A glutamate midway along an acidic helix stands out on this target, with hydrophobic side chains beside it and a strand running nearby. The target is a peptidase S24/S26A/S26B/S26C domain-containing protein from an Oscillospiraceae bacterium, possibly just one domain of it, and the binder is an 87-residue minibinder. Every structure and binding verdict here comes from computation, not from experiment.

The target: MNNCEYNLSDAIEVIEEVLENDGEFRISPKGTSMLPLIRQGRDSVVLKRNCEKVAKKHDIAFYKRESGAFVLHRVMKITKDGKYVMCGDNQTVLEYGIKREQIIGYVSGLYRDGKFLSVDSFRYRAYVFLWCIMPLRRFCRFCAAVKRRIFRKKSKK

The starting binder: MSYEGLSEKEIKRLQYIERVLKKIMRLYKKYGKLKGLIDIERILKKNIKYAKKLYKKTGNKYAKKIYKNLKKNYKEMEKSGYFKDQN

Predicted complex (target, then binder):
């Protein structure tokens, strides 16, 4: 356990206050779980919290786990009982049982080098279609892992 | 606190800005630098612009207080190098 969790827990009061009053908030996610779309240090995302719209299938949502951890992952589906199934773009394991009230906001777009990419754009929608089909993601990650092993062997020689 | 010349919406917005500034300064004092999750500089700049515009429009002393507090704390954080890690 490191200091990042503690800092984020205290930062959430600012995030929630700004979302309630401005309708949106920009954050810079950490970690590798949303690769290849979102890279730490390169990208930031715009969260929305609204009274009329909620996070839907294939949106990226910012939510709080029952453990207290804050997570930015993609909605893979919403079950009949209204609970969310989440998965990071760089992951294959599904997280079940996320309640709607655990969702703080959803992503409307991202910034990269000052340029904005809306979730409504064709490029973003094409990425979601191609990458978020789970069998394709697993295949691509398998191929990348095999390539890294082969490359590591060559440089050892 | 005198709200002379301010609408109810403007009063609520300034009270919001005051609350958010307090929370930001608590984070700043507790942790020094908050790694790049929150774009604090953008929040402060947006609110400085709003408070300045409102003060110019109304001459209201509460708007002036909020504007000055925002600028003071923004300059303190900028001088300490705080915003360099937000990018």

That glutamate is the target's E17. The binder lays its first helix along the acidic one, while a loop and a second helix reach toward the strand. Swaps are always in the binder, and each mutant is built on and compared with the incumbent, the best design so far.

The first mutant is K46→Q, on the second helix, where the lysine forms a salt bridge with the target's D22. It is a poorer predicted binder. Glutamine finds no steady partner, and although the binder's Y16 gains contact with D22 and its V20 with V18, that apparently does not repay the lost charge pair.

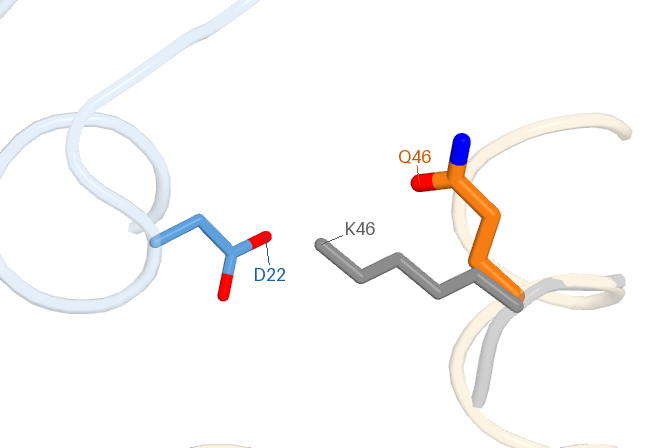
K46→Q near the target's D22, with the old side chain gray, the new one orange and target residues blue. In every panel, a dashed line is a polar contact in that particular model; the text counts only contacts that most of the models share.

R19→H/Y31→H changes two residues of the first helix. R19 pairs with the target's E17, while Y31 rests against Y6 and N7 and hydrogen-bonds to D10. The mutant comes out behind in the prediction. H19 offers E17 only a hydrogen bond, and H31 keeps Y6 and N7 but loses D10. Histidine is shorter and mostly uncharged, so either swap could be responsible.

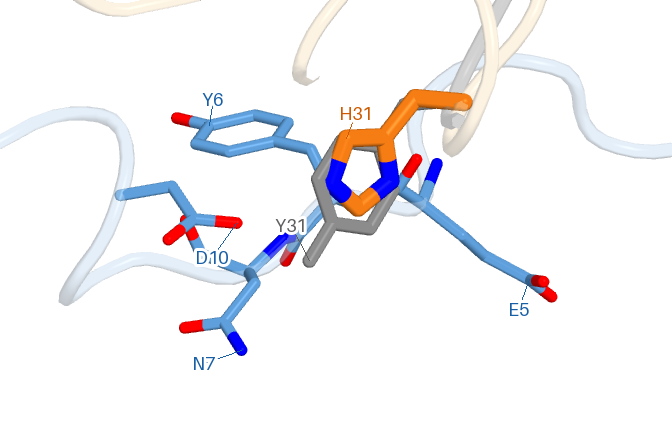
Y31→H with the target's E5, Y6, N7 and D10.

Y16→L replaces a first-helix tyrosine that lies across the target's E17, V18 and N21. This is computed to be strongly unfavorable, and the binder can no longer be placed reliably. Leucine probably cannot cover this partly polar patch as a broad ring with a hydroxyl does.

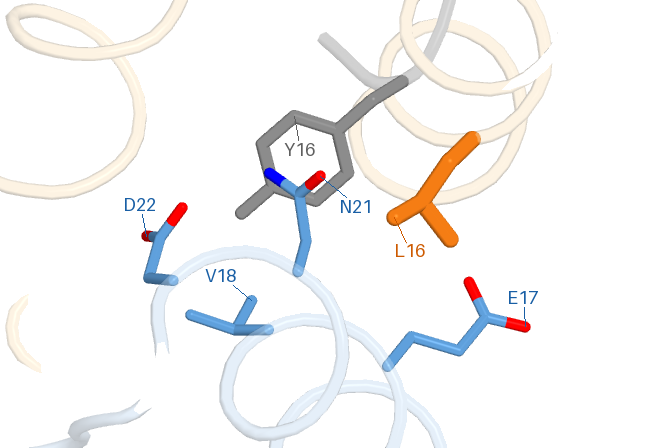
Y16→L with the target's E17, V18, N21 and D22.

R19→E/K46→M alters the residues that form salt bridges with the target's E17 and D22, respectively. The result is a far poorer predicted binder, with no trustworthy docked structure. Both positive charges are gone and a negative one would face E17, a plausible source of repulsion, though the two effects cannot be separated.

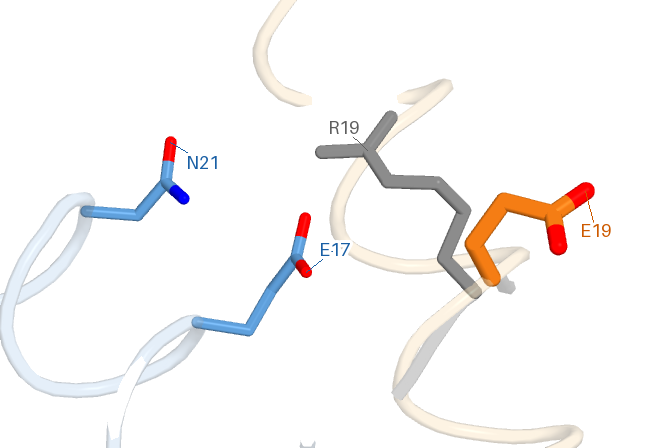
R19→E with the target's E17 and N21.

I24→V trims a first-helix side chain that touches the target's V14. The prediction is essentially unchanged. Valine still reaches V14, so the extra carbon seems dispensable. The starting design remains the incumbent.

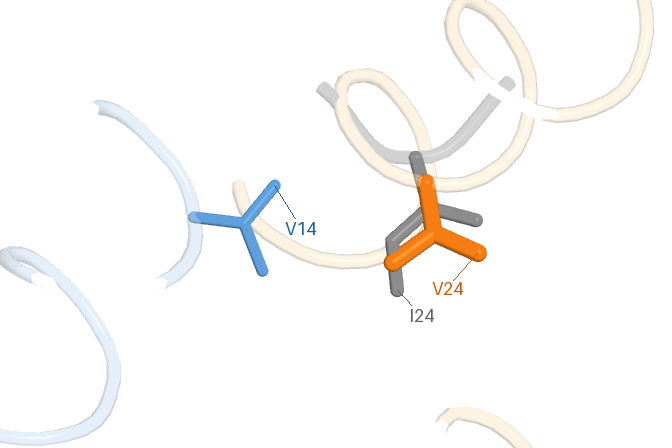
I24→V beside the target's V14.

In K23→L, the outgoing lysine leans on the target's E13 and forms a salt bridge with E17. Mutant and incumbent finish about level. Leucine sits against E13, V14 and E17, and the binder's Y16 gains a hydrogen bond to D22. The added contact may offset the lost charge, but the swap is not kept.

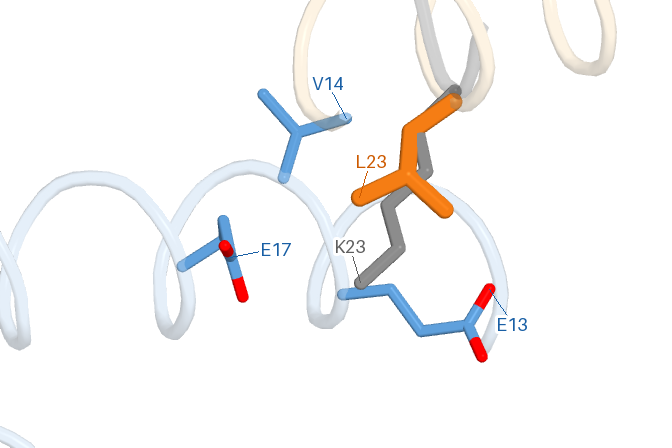
K23→L with the target's E13, V14 and E17.

R26→K/L37→V pairs a helix swap with a loop swap. The binder's R26 forms a salt bridge with E13; L37 touches the target's L8 and I27 and shares a backbone hydrogen bond with S28. Together the swaps are computed to be roughly neutral, and neither is adopted. K26 has no lasting contact, V37 keeps L8 and the backbone bond but loses I27, and the binder's Y31 leaves N7. The lost contacts appear to matter little here.

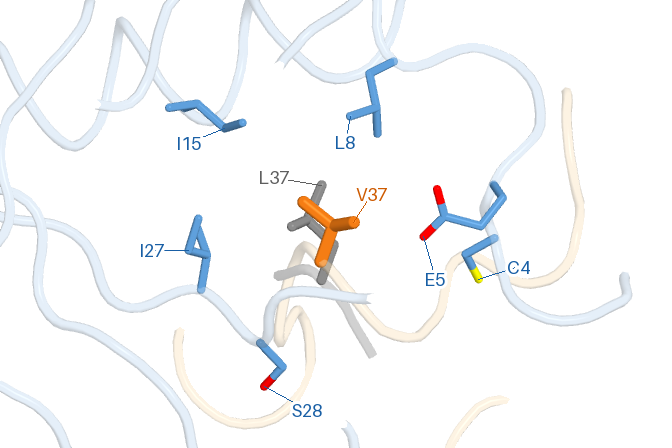
L37→V with the target's C4, E5, L8, I15, I27 and S28.

Y16→H/K46→H puts histidine in place of the tyrosine over the target's E17, V18 and N21 and the lysine paired with D22. It comes out far behind in the prediction, without a dependable binding arrangement. A smaller ring and a mostly neutral side chain may each contribute, since other swaps at both positions were costly alone.

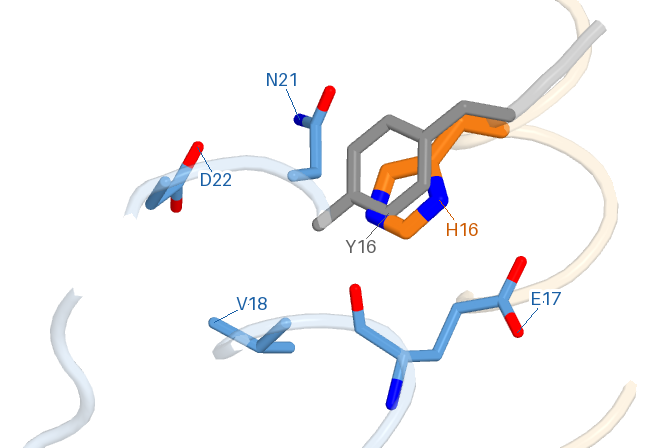
Y16→H with the target's E17, V18, N21 and D22.

L27→F enlarges a first-helix residue resting on the target's D10 and A11. The mutant is a poorer predicted binder. Phenylalanine touches the same residues, so the contacts do not explain the drop; perhaps the rigid ring fits less comfortably between the helices.

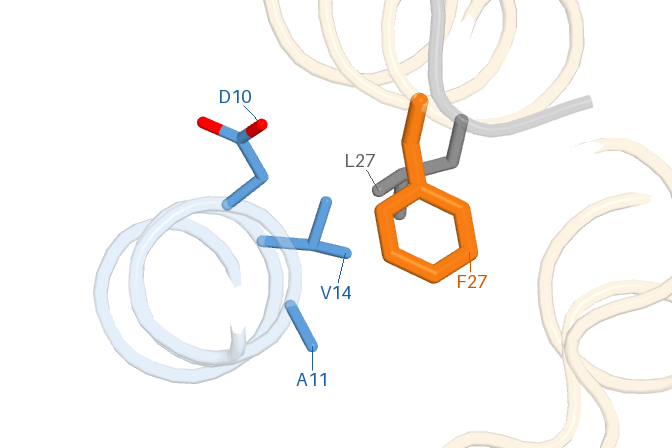
L27→F with the target's D10, A11 and V14.

R19→H/K23→H changes both residues that form salt bridges with the target's E17, one of which, K23, also touches E13. The pair is computed to be highly unfavorable, and the binder's position becomes uncertain. Earlier mutants stayed docked with either R19 or K23 present, which suggests that E17 needs at least one positive partner.

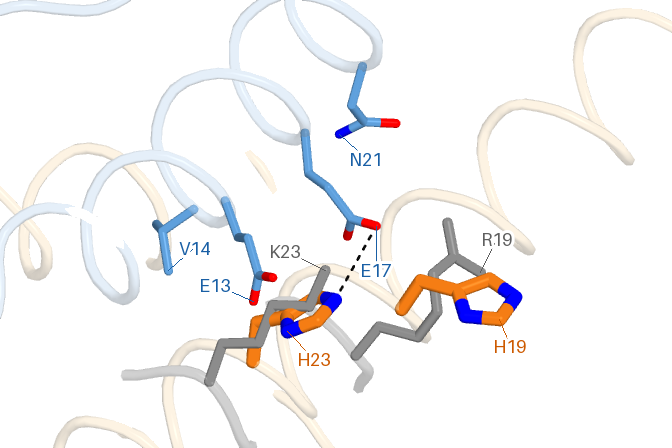
R19→H/K23→H with the target's E13, V14, E17 and N21.

Y16→L/K35→Q combines the leucine swap over the target's E17, V18 and N21 with a change to a loop lysine that only grazes the target's K30. This is a much poorer predicted binder, again lacking a credible placement. Y16→L did as much alone, so little can be learned about the glutamine.

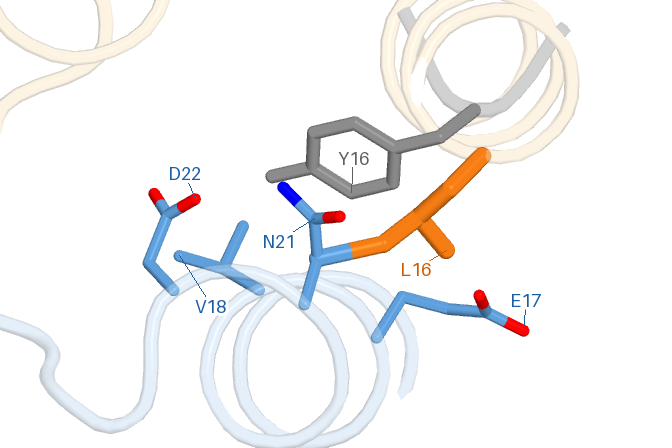
Y16→L, from the double mutant, with the target's E17, V18, N21 and D22.

V20→A shrinks a first-helix valine that presses against the target's E17. In the prediction it falls far behind, and no convincing complex emerges. The valine may fill an essential space between the helices, which alanine would leave hollow.

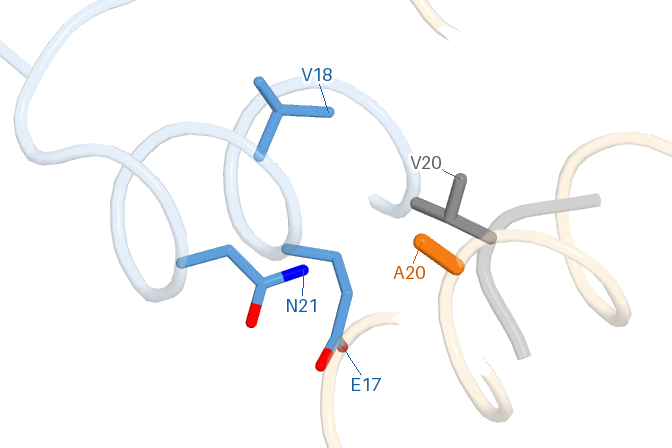
V20→A with the target's E17, V18 and N21.

I38→P changes a loop residue that nestles against the target's A11, I15 and F25. This mutant is a better predicted binder and becomes the incumbent. Proline sits on the target's R26 and I27 instead. The binder's R13 gains a hydrogen bond to the N21 backbone, and its Y16 now touches and hydrogen-bonds to D22. Binder L37 loses I27 and Y31 loses N7, while R42 no longer lies close to the like-charged target R26. Proline restricts the backbone, so it may favor a loop shape that seats the whole binder better.

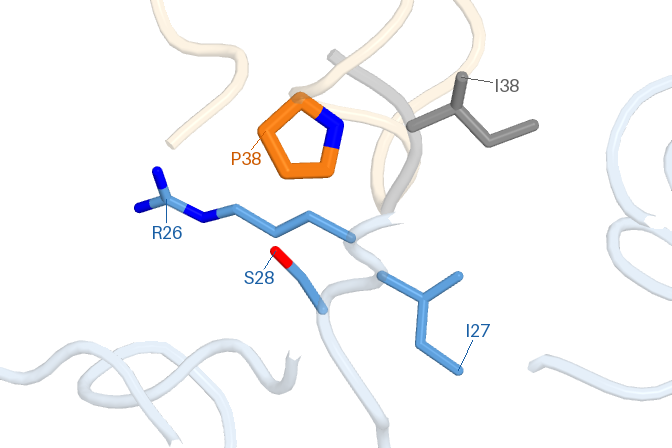
I38→P with the target's R26, I27 and S28, the old binder laid onto the new pose.

R42→A, made with P38 in place, removes a second-helix arginine that just brushes the target's E24. The swap is computed to be unfavorable. Alanine has no steady contact, and P38 gains I15 and F25, but the binder loses hydrogen bonds from R13 to N21 and from G36 to S28, along with L37's contact with F25. The arginine's own contact hardly explains this; it may help indirectly, by steadying the loop or adding positive charge.

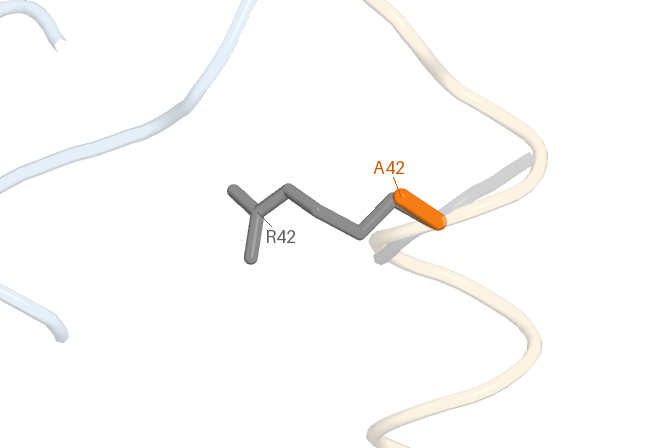
R42→A, with the old binder laid onto the new pose and no target residue near enough to draw.

L34→P/K35→P changes neighboring loop residues, of which L34 touches the target's N7 and K35 has no regular partner. The mutant comes out ahead in the prediction, and both swaps join P38 in the incumbent. P34 only skims L8, while the P35 backbone hydrogen-bonds to Y6. The binder's Y31 gains L8 and its I40 gains F25, though L27 loses V14. A stiffer loop is a plausible reason, but neither proline can be credited alone.

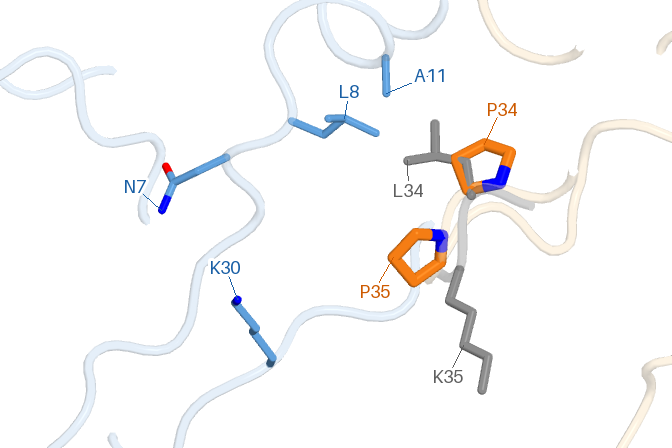
L34→P/K35→P with the target's N7, L8, A11 and K30.

G36→A adds a methyl group to a loop glycine whose backbone hydrogen-bonds with the backbone of the target's S28. It is a poorer predicted binder. That bond disappears, as does the one from P35 to Y6. Binder Y31 and P35 now rest on Y6, with Y31 leaving L8, and P38 shifts from the target's R26 to S28. Glycine probably allows a backbone shape or close approach that alanine cannot match.

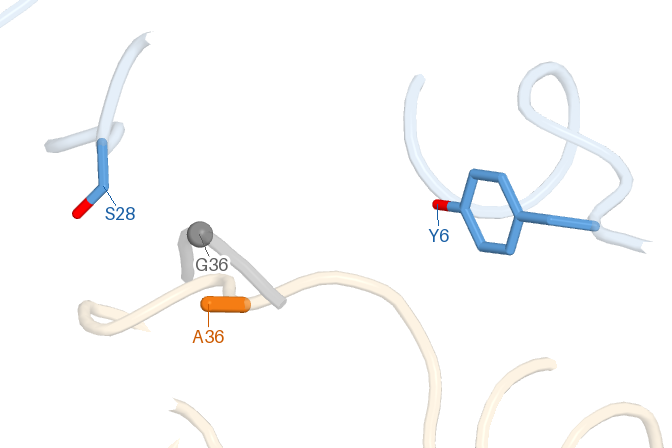
G36→A with the target's Y6 and S28.

The best design overall is therefore L34→P/K35→P/I38→P, a far better predicted binder than the start, with a confidently modelled interface.

Its sequence: MSYEGLSEKEIKRLQYIERVLKKIMRLYKKYGKPPGLPDIERILKKNIKYAKKLYKKTGNKYAKKIYKNLKKNYKEMEKSGYFKDQN

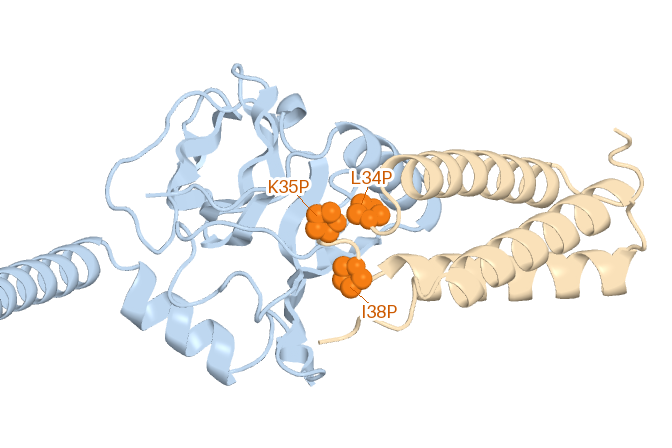
The final complex, with the target pale blue, the binder pale orange and the side chains that differ from the start as orange spheres.

Along the target's acidic helix, the predictions favor positive charge around close-fitting packing. Keep the binder's Y16 as a large aromatic over E17, V18 and N21, with V20 filling the space beside E17. Give E17 a positive partner, preferably keeping R19, and give D22 the lysine at position 46. Leucine is preferred to phenylalanine at binder position 27, and R42 is worth retaining despite its scant contact. Binder positions 23, 24, 26 and 37 tolerated the swaps K23→L, I24→V and R26→K/L37→V in the starting design.

Near the target's strand, the predictions favor a binder loop with prolines at 34, 35 and 38 and a glycine at 36, making backbone hydrogen bonds to Y6 and S28. In that arrangement the binder's L37, I40 and I43 gather on the target's F25, although I40 and I43 were never varied. They disfavor shrinking Y16 or V20, stripping away the positive charges facing E17 and D22, and putting even a methyl group on G36.